User: The target is thioredoxin from an unclassified Streptomyces.
Target sequence: MSTVRAITDDDFEEAVRSADRPVLVDFWAPWCGPCRAMGPILDAMAQAHEGRIDIVKVNLDESPQAAQRHGVSSIPALLLFSRGEVVTTLVGARPRTMIESAIADYL
Starting binder, 66 residues: PPSPEEVVAAFRSLSPEEIRRRGLGIWLRPLDGDRYLLVIRAPEEYVFRPIDEASARRVRDAYRAL

This is the structural model for those sequences.
């Protein structure tokens, strides 16, 4: 069970552009073990940074187009959007401290 | 960009020992409708490429021929 909200290709643009806050997007798939391992980390971050960032996830099995549109060709991948534009990209599984360090300017 | 068949050929050019040592893999994952992902497992990531059913058939044929 995840506290990170799931979004799809249909609502991706609204989700990343409508927020007053930065949006961290987790591109994942159920068949990706490292992706599943990042789930609890991102859940904890969503709670710890509530009100400062939004964290959402995109399942590639359901929604491959957002990943293609934004040049994501591998998972796990985290893209930080600020005002509708990608400002940070992390590819590969990362520990929480590295994720938080990469996005620190927006926390 | 390389065709899906060229991606399979490049994967198959790796030695079996390197594939086993690094835990590499390649397969097709069906999606909704007639779409597929061509997936390559790498040490810390999964590389993927959406392809259509016609391309997926060619990938299966190329993989068997290798």
């Amino acid at each position: 069970m995840s506290t990170v909200r799931a979004i799809t290709d249909d609502d991706f643009e609204e989700a990343v552009r409508s927020a007053d806050r930065p949006v961290l997007v987790d591109f994942w798939a159920p068949w990706c073990g490292p992706c599943r391992a990042m789930g609890p980390i991102l859940d904890a971050m969503a709670q710890a940074h509530e009100g400062r960032i939004d964290i959402v996830k995109v399942n590639l099995d359901e929604s491959p187009q957002a990943a293609q549109r934004h040049g994501v060709s591998s998972i796990p991948a985290l893209l930080l959007f600020s005002r509708g534009e990608v400002v940070t990209t992390l590819v590969g599984a990362r520990p929480r401290t590295m994720i938080e360090s990469a996005i620190a300017d927006y926390l | 960009p390389p065709s899906p068949e060229e991606v399979v050929a490049a994967f198959r050019s790796l030695s079996p020992e390197e594939i086993r040592r690094r835990g590499l893999g390649i397969w097709l994952r069906p999606l909704d409708g007639d779409r597929y992902l061509l997936v390559i497992r790498a040490p810390e990531e999964y590389v993927f490429r959406p392809i259509d059913e016609a391309s997926a058939r060619r990938v299966r044929d190329a993989y068997r021929a290798l």
Every structure and every change in binding discussed here is a model's computed prediction, not a laboratory observation.

What is your verdict on three replacements in the binder: L to V at position 37 (strand 2), E to N at 45 (a loop) and V to I at 47 (strand 3)? A help, a hindrance, or neither for binding the target?

Advisor: A hindrance, by prediction: the design comes out worse than the start, which remains the running best. Neither version is placed reliably on the target, so there are no trustworthy contacts at these positions, and nothing here explains the drop.

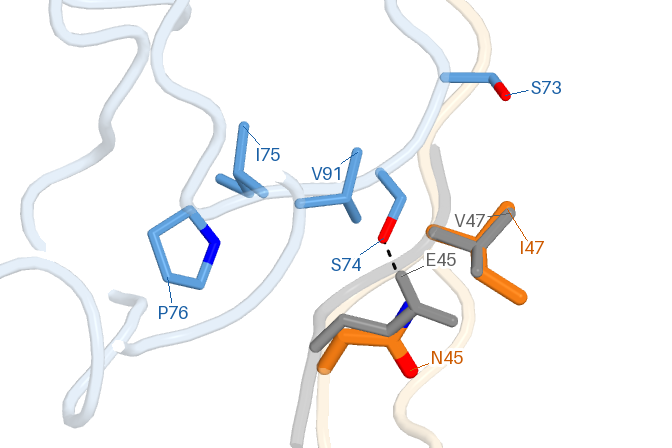
E to N at 45 and V to I at 47, with the old side chains in gray, the new ones in orange and target residues including S73, I75 and V91 in blue. In every panel, a dashed line is a polar contact in that particular model; the description keeps to bonds found in a majority of the models.

User: From that same start, take E to H at position 44, in the loop, and F to L at 48, on strand 3. In the computational model, does the pair tighten or loosen the complex?

Advisor: It tightens the modelled complex, and this design becomes the running best. The binder now has a confident placement. L48 packs against the target's W31 and I75, and its backbone hydrogen-bonds with the backbone of S73; H44 makes a similar backbone link with A93. Leucine is nonpolar, which plausibly suits W31 and I75, but the two replacements came together and can't be credited separately.

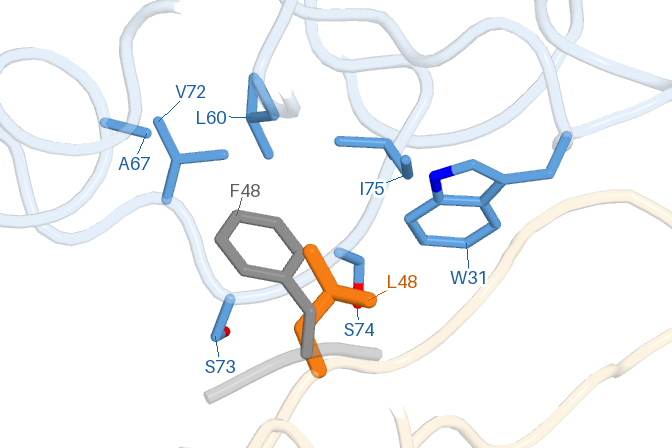
F to L at 48, drawn with target residues including W31, S73 and I75.

User: Next, W to R at position 27, on strand 1, and E to K at 45, in the loop. Better binder, worse binder, or equivalent?

Advisor: Better binder, and by a large predicted margin; both replacements are carried forward. The contacts don't explain it. W27 only grazed the target's W31, and R27 has no lasting contact. K45 lies lightly against the same residues as E45 did, among them P34, I75 and G92. Elsewhere, the binder's R29 even loses a salt bridge with D61, and R35 a hydrogen bond to Q68.

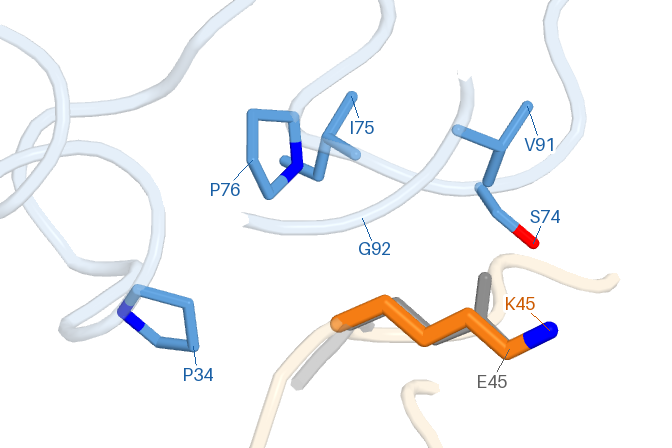
E to K at 45, beside target residues including P34, I75 and G92.

User: How does binding shift, if at all, with I to V at position 40 (strand 2), K to G at 45 and V to Q at 47?

Advisor: It shifts sharply downward in the prediction, so the running best stays. Before, I40 had no lasting target contact, K45 lay lightly along P34, I75 and their neighbours, and V47 skimmed S73 and S74. Afterwards the binder has no dependable placement, so there are no new contacts to compare and no way to single out one replacement.

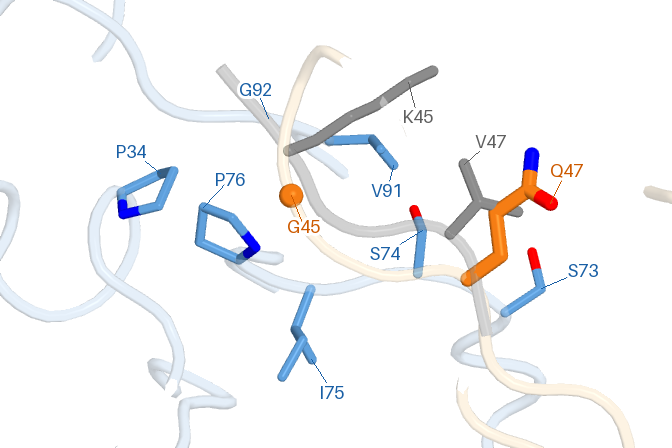
K to G at 45 and V to Q at 47, near target residues including P34, S73 and I75.

User: Your verdict on A to M at position 10 (helix 1), H to S at 44 and Y to R at 46 (strand 3): a help, a hindrance, or neither?

Advisor: A hindrance, and a large one by prediction; the running best is unchanged. Y46 had packed on the target's W31, C32 and P34 while its backbone bonded with that of I75, and H44 had its backbone link to A93. The reliable placement is gone. One likely factor is that charged arginine replaces an aromatic ring in a largely nonpolar spot, though all three replacements changed at once.

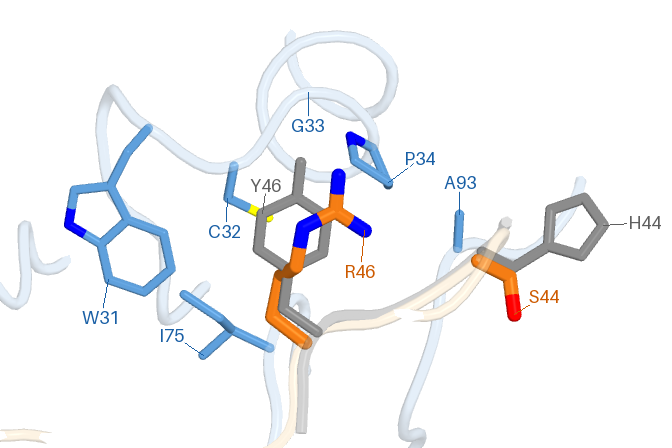
Y to R at 46 and H to S at 44, with target residues including W31, P34 and A93.

User: Does the model tighten or loosen the complex with R to L at position 29, L to T at 31, both on strand 1, and Y to L at 46?

Advisor: Neither; predicted binding is about level, and the running best stays. The binder settles differently. L29 leaves the target's W31 for L60, D61 and P64, while T31 gains packing on P64, Q65 and Q68 plus hydrogen bonds to both glutamines. L46 keeps W31 and C32 but gives up P34. R27 now reaches W31 and D61, yet H44 loses A93 and L48 loses W31. Gains and losses may simply offset each other.

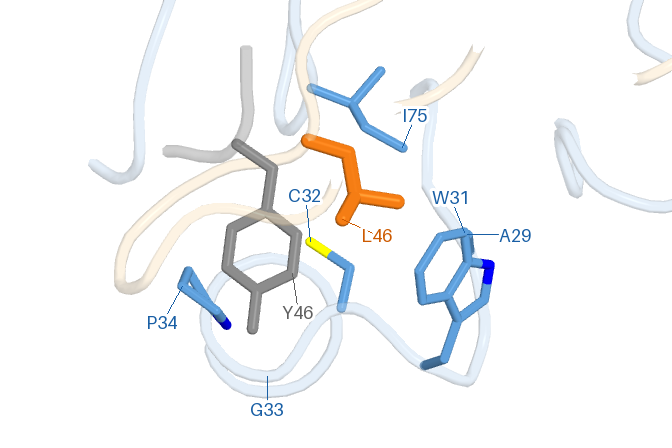
Y to L at 46, with target residues including W31, C32 and I75.

User: Evaluate R to M at position 35 (strand 2), Y to M at 46 and L to I at 48: better binder, worse binder, or equivalent?

Advisor: Worse binder, by a wide predicted margin, so nothing is carried forward. M35 loses a light touch on the target's Q68, M46 gives up P34, and I48 trades W31 for S73. The backbone links at 46 and 48 survive. A plausible reading is that several small packing losses add up, with no single one identified as the cause.

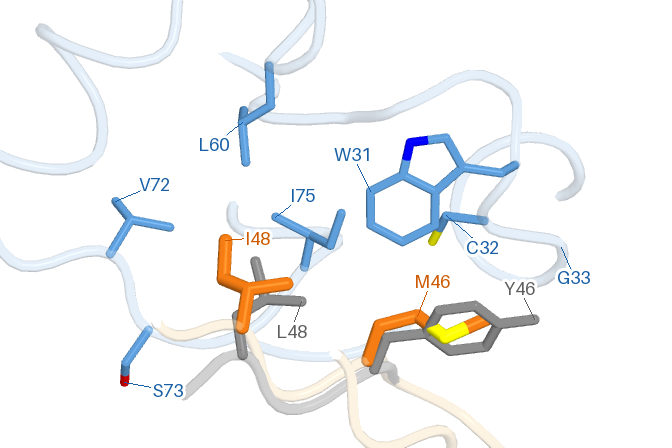
Y to M at 46 and L to I at 48, around target residues including W31, S73 and I75.

User: What happens to binding with R to L at 29, K to G at 45 and V to Q at 47, again made on the running best?

Advisor: It shifts upward in the prediction, and this design becomes the running best. The binder settles into a new position: L29 packs on the target's L60 and P64, L31 on P64 and Q65, and R27 on W31. Y46 loses P34, L48 loses W31 and H44 loses A93. Nonpolar leucine plausibly suits L60 and P64. G45 and Q47 still only skim the surface; both also appeared in the failed set with V40, so neither rules out a good design.

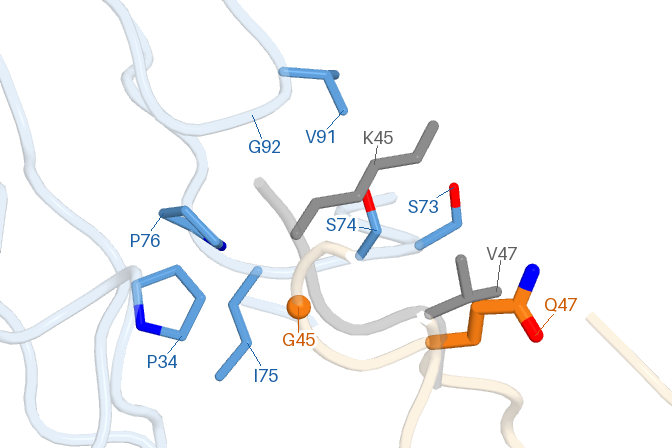
K to G at 45 and V to Q at 47, near target residues including P34, S73 and I75.

User: Now F to L at position 11 (helix 1), I to V at 40 and H to E at 44. A help, a hindrance, or neither?

Advisor: A help, by prediction, and all three are carried forward, returning position 44 to its starting residue. The contacts don't say why. Positions 11 and 40 have no lasting target contact before or after, and E44 grazes the target's P34, I75 and P76 just as H44 did.

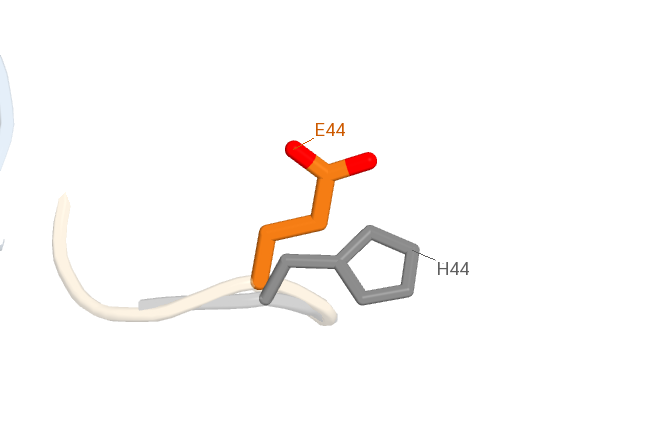
H to E at 44, where no target residue is close enough to be drawn.

User: Does the complex tighten or loosen with P to E at position 30, D to N at 32, both on strand 1, and Y to K at 46?

Advisor: It loosens greatly in the model, and the running best stays. P30 had brushed the target's P64 and Q65; D32 had packed on Q65 and bonded to it through its backbone. Y46 had packed on W31, C32 and I75, with its side chain hydrogen-bonded to W31's backbone. No reliable placement remains. Lysine, charged and without a ring, is probably a poor stand-in for tyrosine, but the other two changes may contribute.

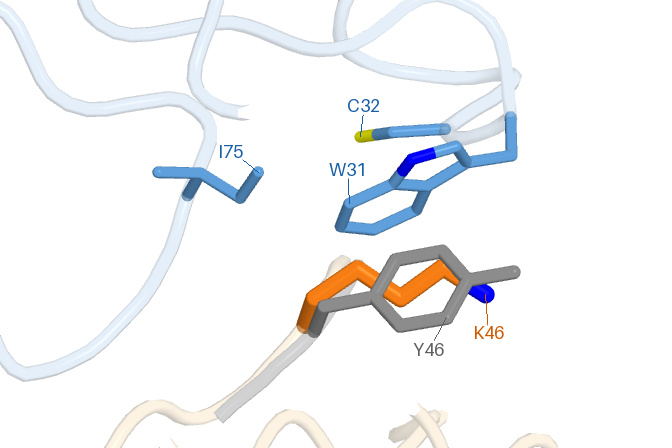
Y to K at 46, with the target's W31, C32 and I75.

User: L to I at 29, L to I at 37 (strand 2) and Y to M at 46: better binder, worse binder, or equivalent?

Advisor: Much the worse binder, by prediction; the running best holds. I29 keeps the target's L60 and P64 and adds W31, while I37 swaps L60 for P64. M46 still packs on W31, C32 and I75 but loses the side-chain hydrogen bond to W31's backbone, as methionine has no hydroxyl. D32's backbone bond to Q65 goes too. Those lost bonds may matter, though the bundle hides their separate weights.

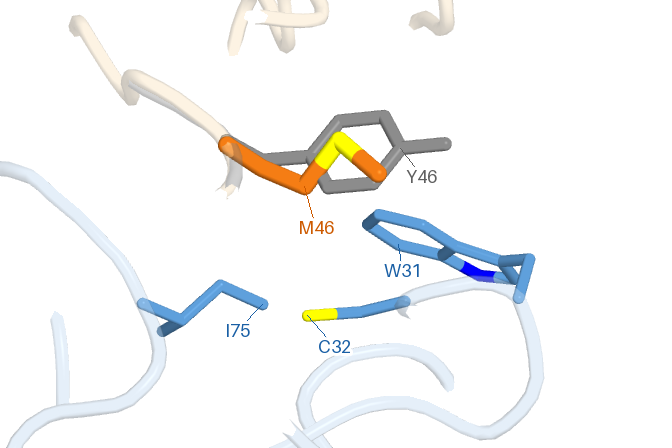
Y to M at 46, with the target's W31, C32 and I75.

User: How does binding shift with I to V at position 26 (strand 1), L to R at 29 and L to F at 48?

Advisor: Sharply downward, the model predicts, so the running best stays. R29 gains W31 and a salt bridge with the target's D61 but abandons L60 and P64. R27 loses W31, and L31 loses Q65 and Q68. F48 keeps its contacts and adds I75; position 26 touches nothing steadily in either version. The new charge pair probably doesn't repay the lost packing.

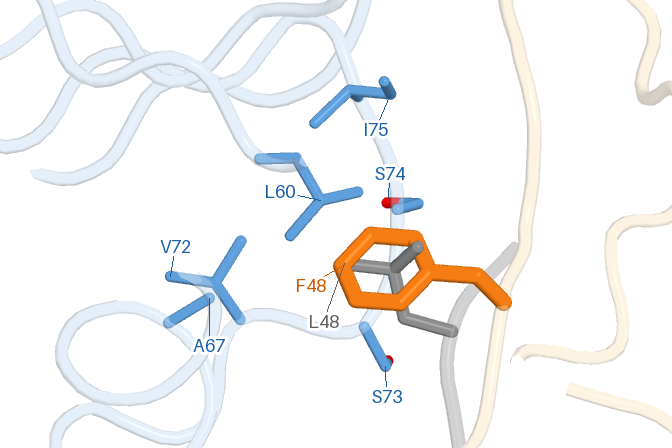
L to F at 48, among target residues including L60, S73 and I75.

User: Your verdict on L to F at 29, L to R at 31 and E to V at 44?

Advisor: A large hindrance, by prediction, and nothing is carried forward. F29 still packs on the target's L60 and P64, and V44 gains G92 and a backbone link with A93. R31, however, loses all the packing L31 had on P64, Q65 and Q68. New polar links from R27, D32 and R35 don't make up the difference. Charged arginine probably suits that spot less well than leucine, though the other changes share the blame.

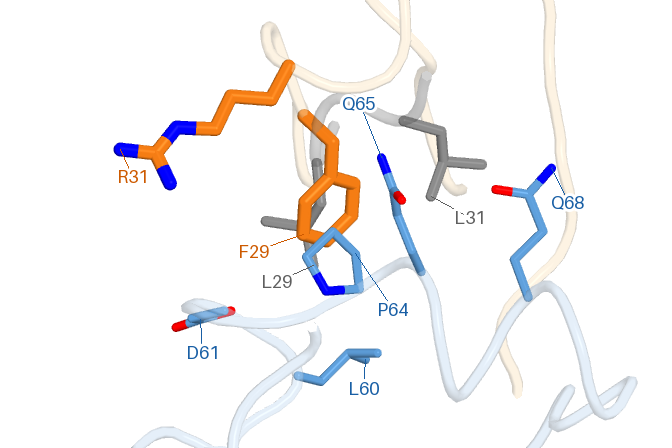
L to F at 29 and L to R at 31, with target residues including L60, P64 and Q68.

User: Tighten or loosen: L to I at 29, R to S at 35 and L to I at 48?

Advisor: Neither; the predicted strength is about the same, and the running best stays. I29 keeps the target's L60 and P64. I48 keeps L60, V72 and S73 but drops S74, and S35 loses a faint touch on Q68, while L37 gains P64. Isoleucine resembles leucine in size and polarity, which may be why so little changes.

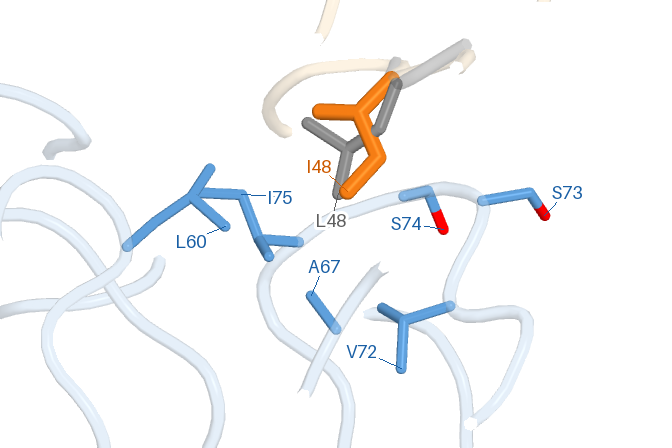
L to I at 48, with target residues including L60, V72 and S73.

User: Evaluate R to L at 27, L to I at 37 and L to Y at 48.

Advisor: A far worse binder, by prediction, so the running best is kept. R27 had packed on the target's W31, L37 on L60, and L48 on L60, V72, S73 and S74. The confident placement disappears. Tyrosine is bulkier and more polar than leucine, which may hurt at 48, but the result can't be pinned on one position.

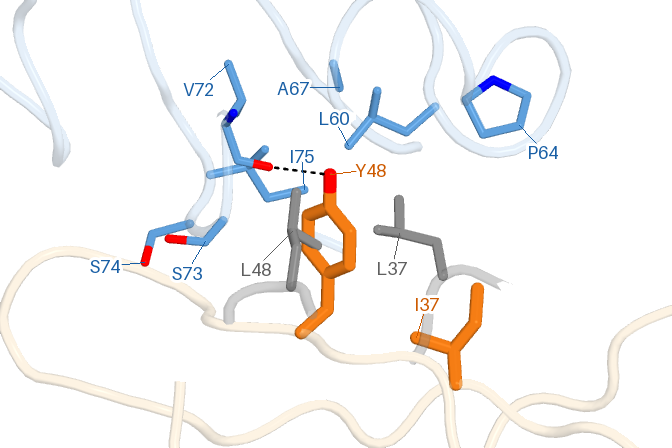
L to Y at 48 and L to I at 37, with target residues including L60, P64 and S73.

User: And how does binding shift with A to R at 10, I to V at 26 and Q to D at 47?

Advisor: It shifts upward in the prediction, and the design becomes the running best. The contacts offer no explanation: positions 10 and 26 still have no lasting target contact, and D47 skims the target's S73 and S74 as Q47 did.

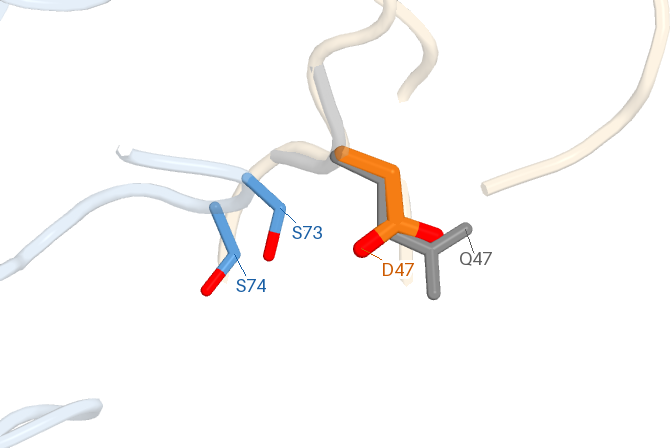
Q to D at 47, with the target's S73 and S74.

User: Which design is the overall best, and how does it compare with the start?

Advisor: The one just described. It is predicted to bind far better than the start, and its modelled interface is confident.
Final binder: PPSPEEVVARLRSLSPEEIRRRGLGVRLLPLDGDRYLLVVRAPEGYDLRPIDEASARRVRDAYRAL

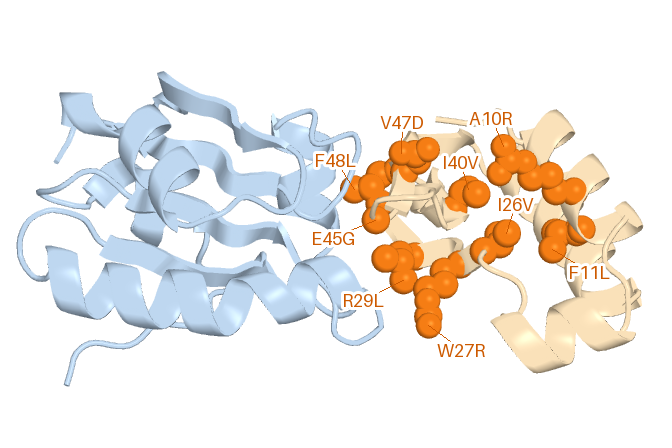
The whole final complex, with the target in pale blue, the binder in pale orange and the side chains that differ from the start as orange spheres.

User: So what does this target want from a binder?

Advisor: The predictions favor a mostly nonpolar face across the target's W31, L60, P64 and I75, tied down by hydrogen bonds to backbone.

Position 46 favors tyrosine, which packs on W31, C32 and I75 and bonds to W31's backbone. Sets with arginine or lysine there lose the placement, and both sets with methionine fall far behind; leucine appears in one level design. At 48, leucine covers L60 and V72 and keeps a backbone link to S73. Isoleucine gives mixed results, while sets bringing in phenylalanine or tyrosine do badly.

Leucines at 29, 31 and 37 cover L60, P64 and the nearby glutamines. Isoleucine at 29 can hold level, but arginine at 29 or 31 accompanies large losses, as does isoleucine at 37. R27 packs on W31, and D32 bonds to Q65 through its backbone, so strand position matters there as well as side chain. V39 on W31 and P50 on Q68 also contribute, but were never varied.

Positions 10, 11, 26, 40, 45 and 47 touch the target lightly or not at all and accept changes in some improved designs, for reasons the contacts don't show. What to avoid, then, is charge at 31 or 46 and trading the packing at 29 for a salt bridge. Because replacements were always made in groups, these are leanings rather than proven single-residue effects.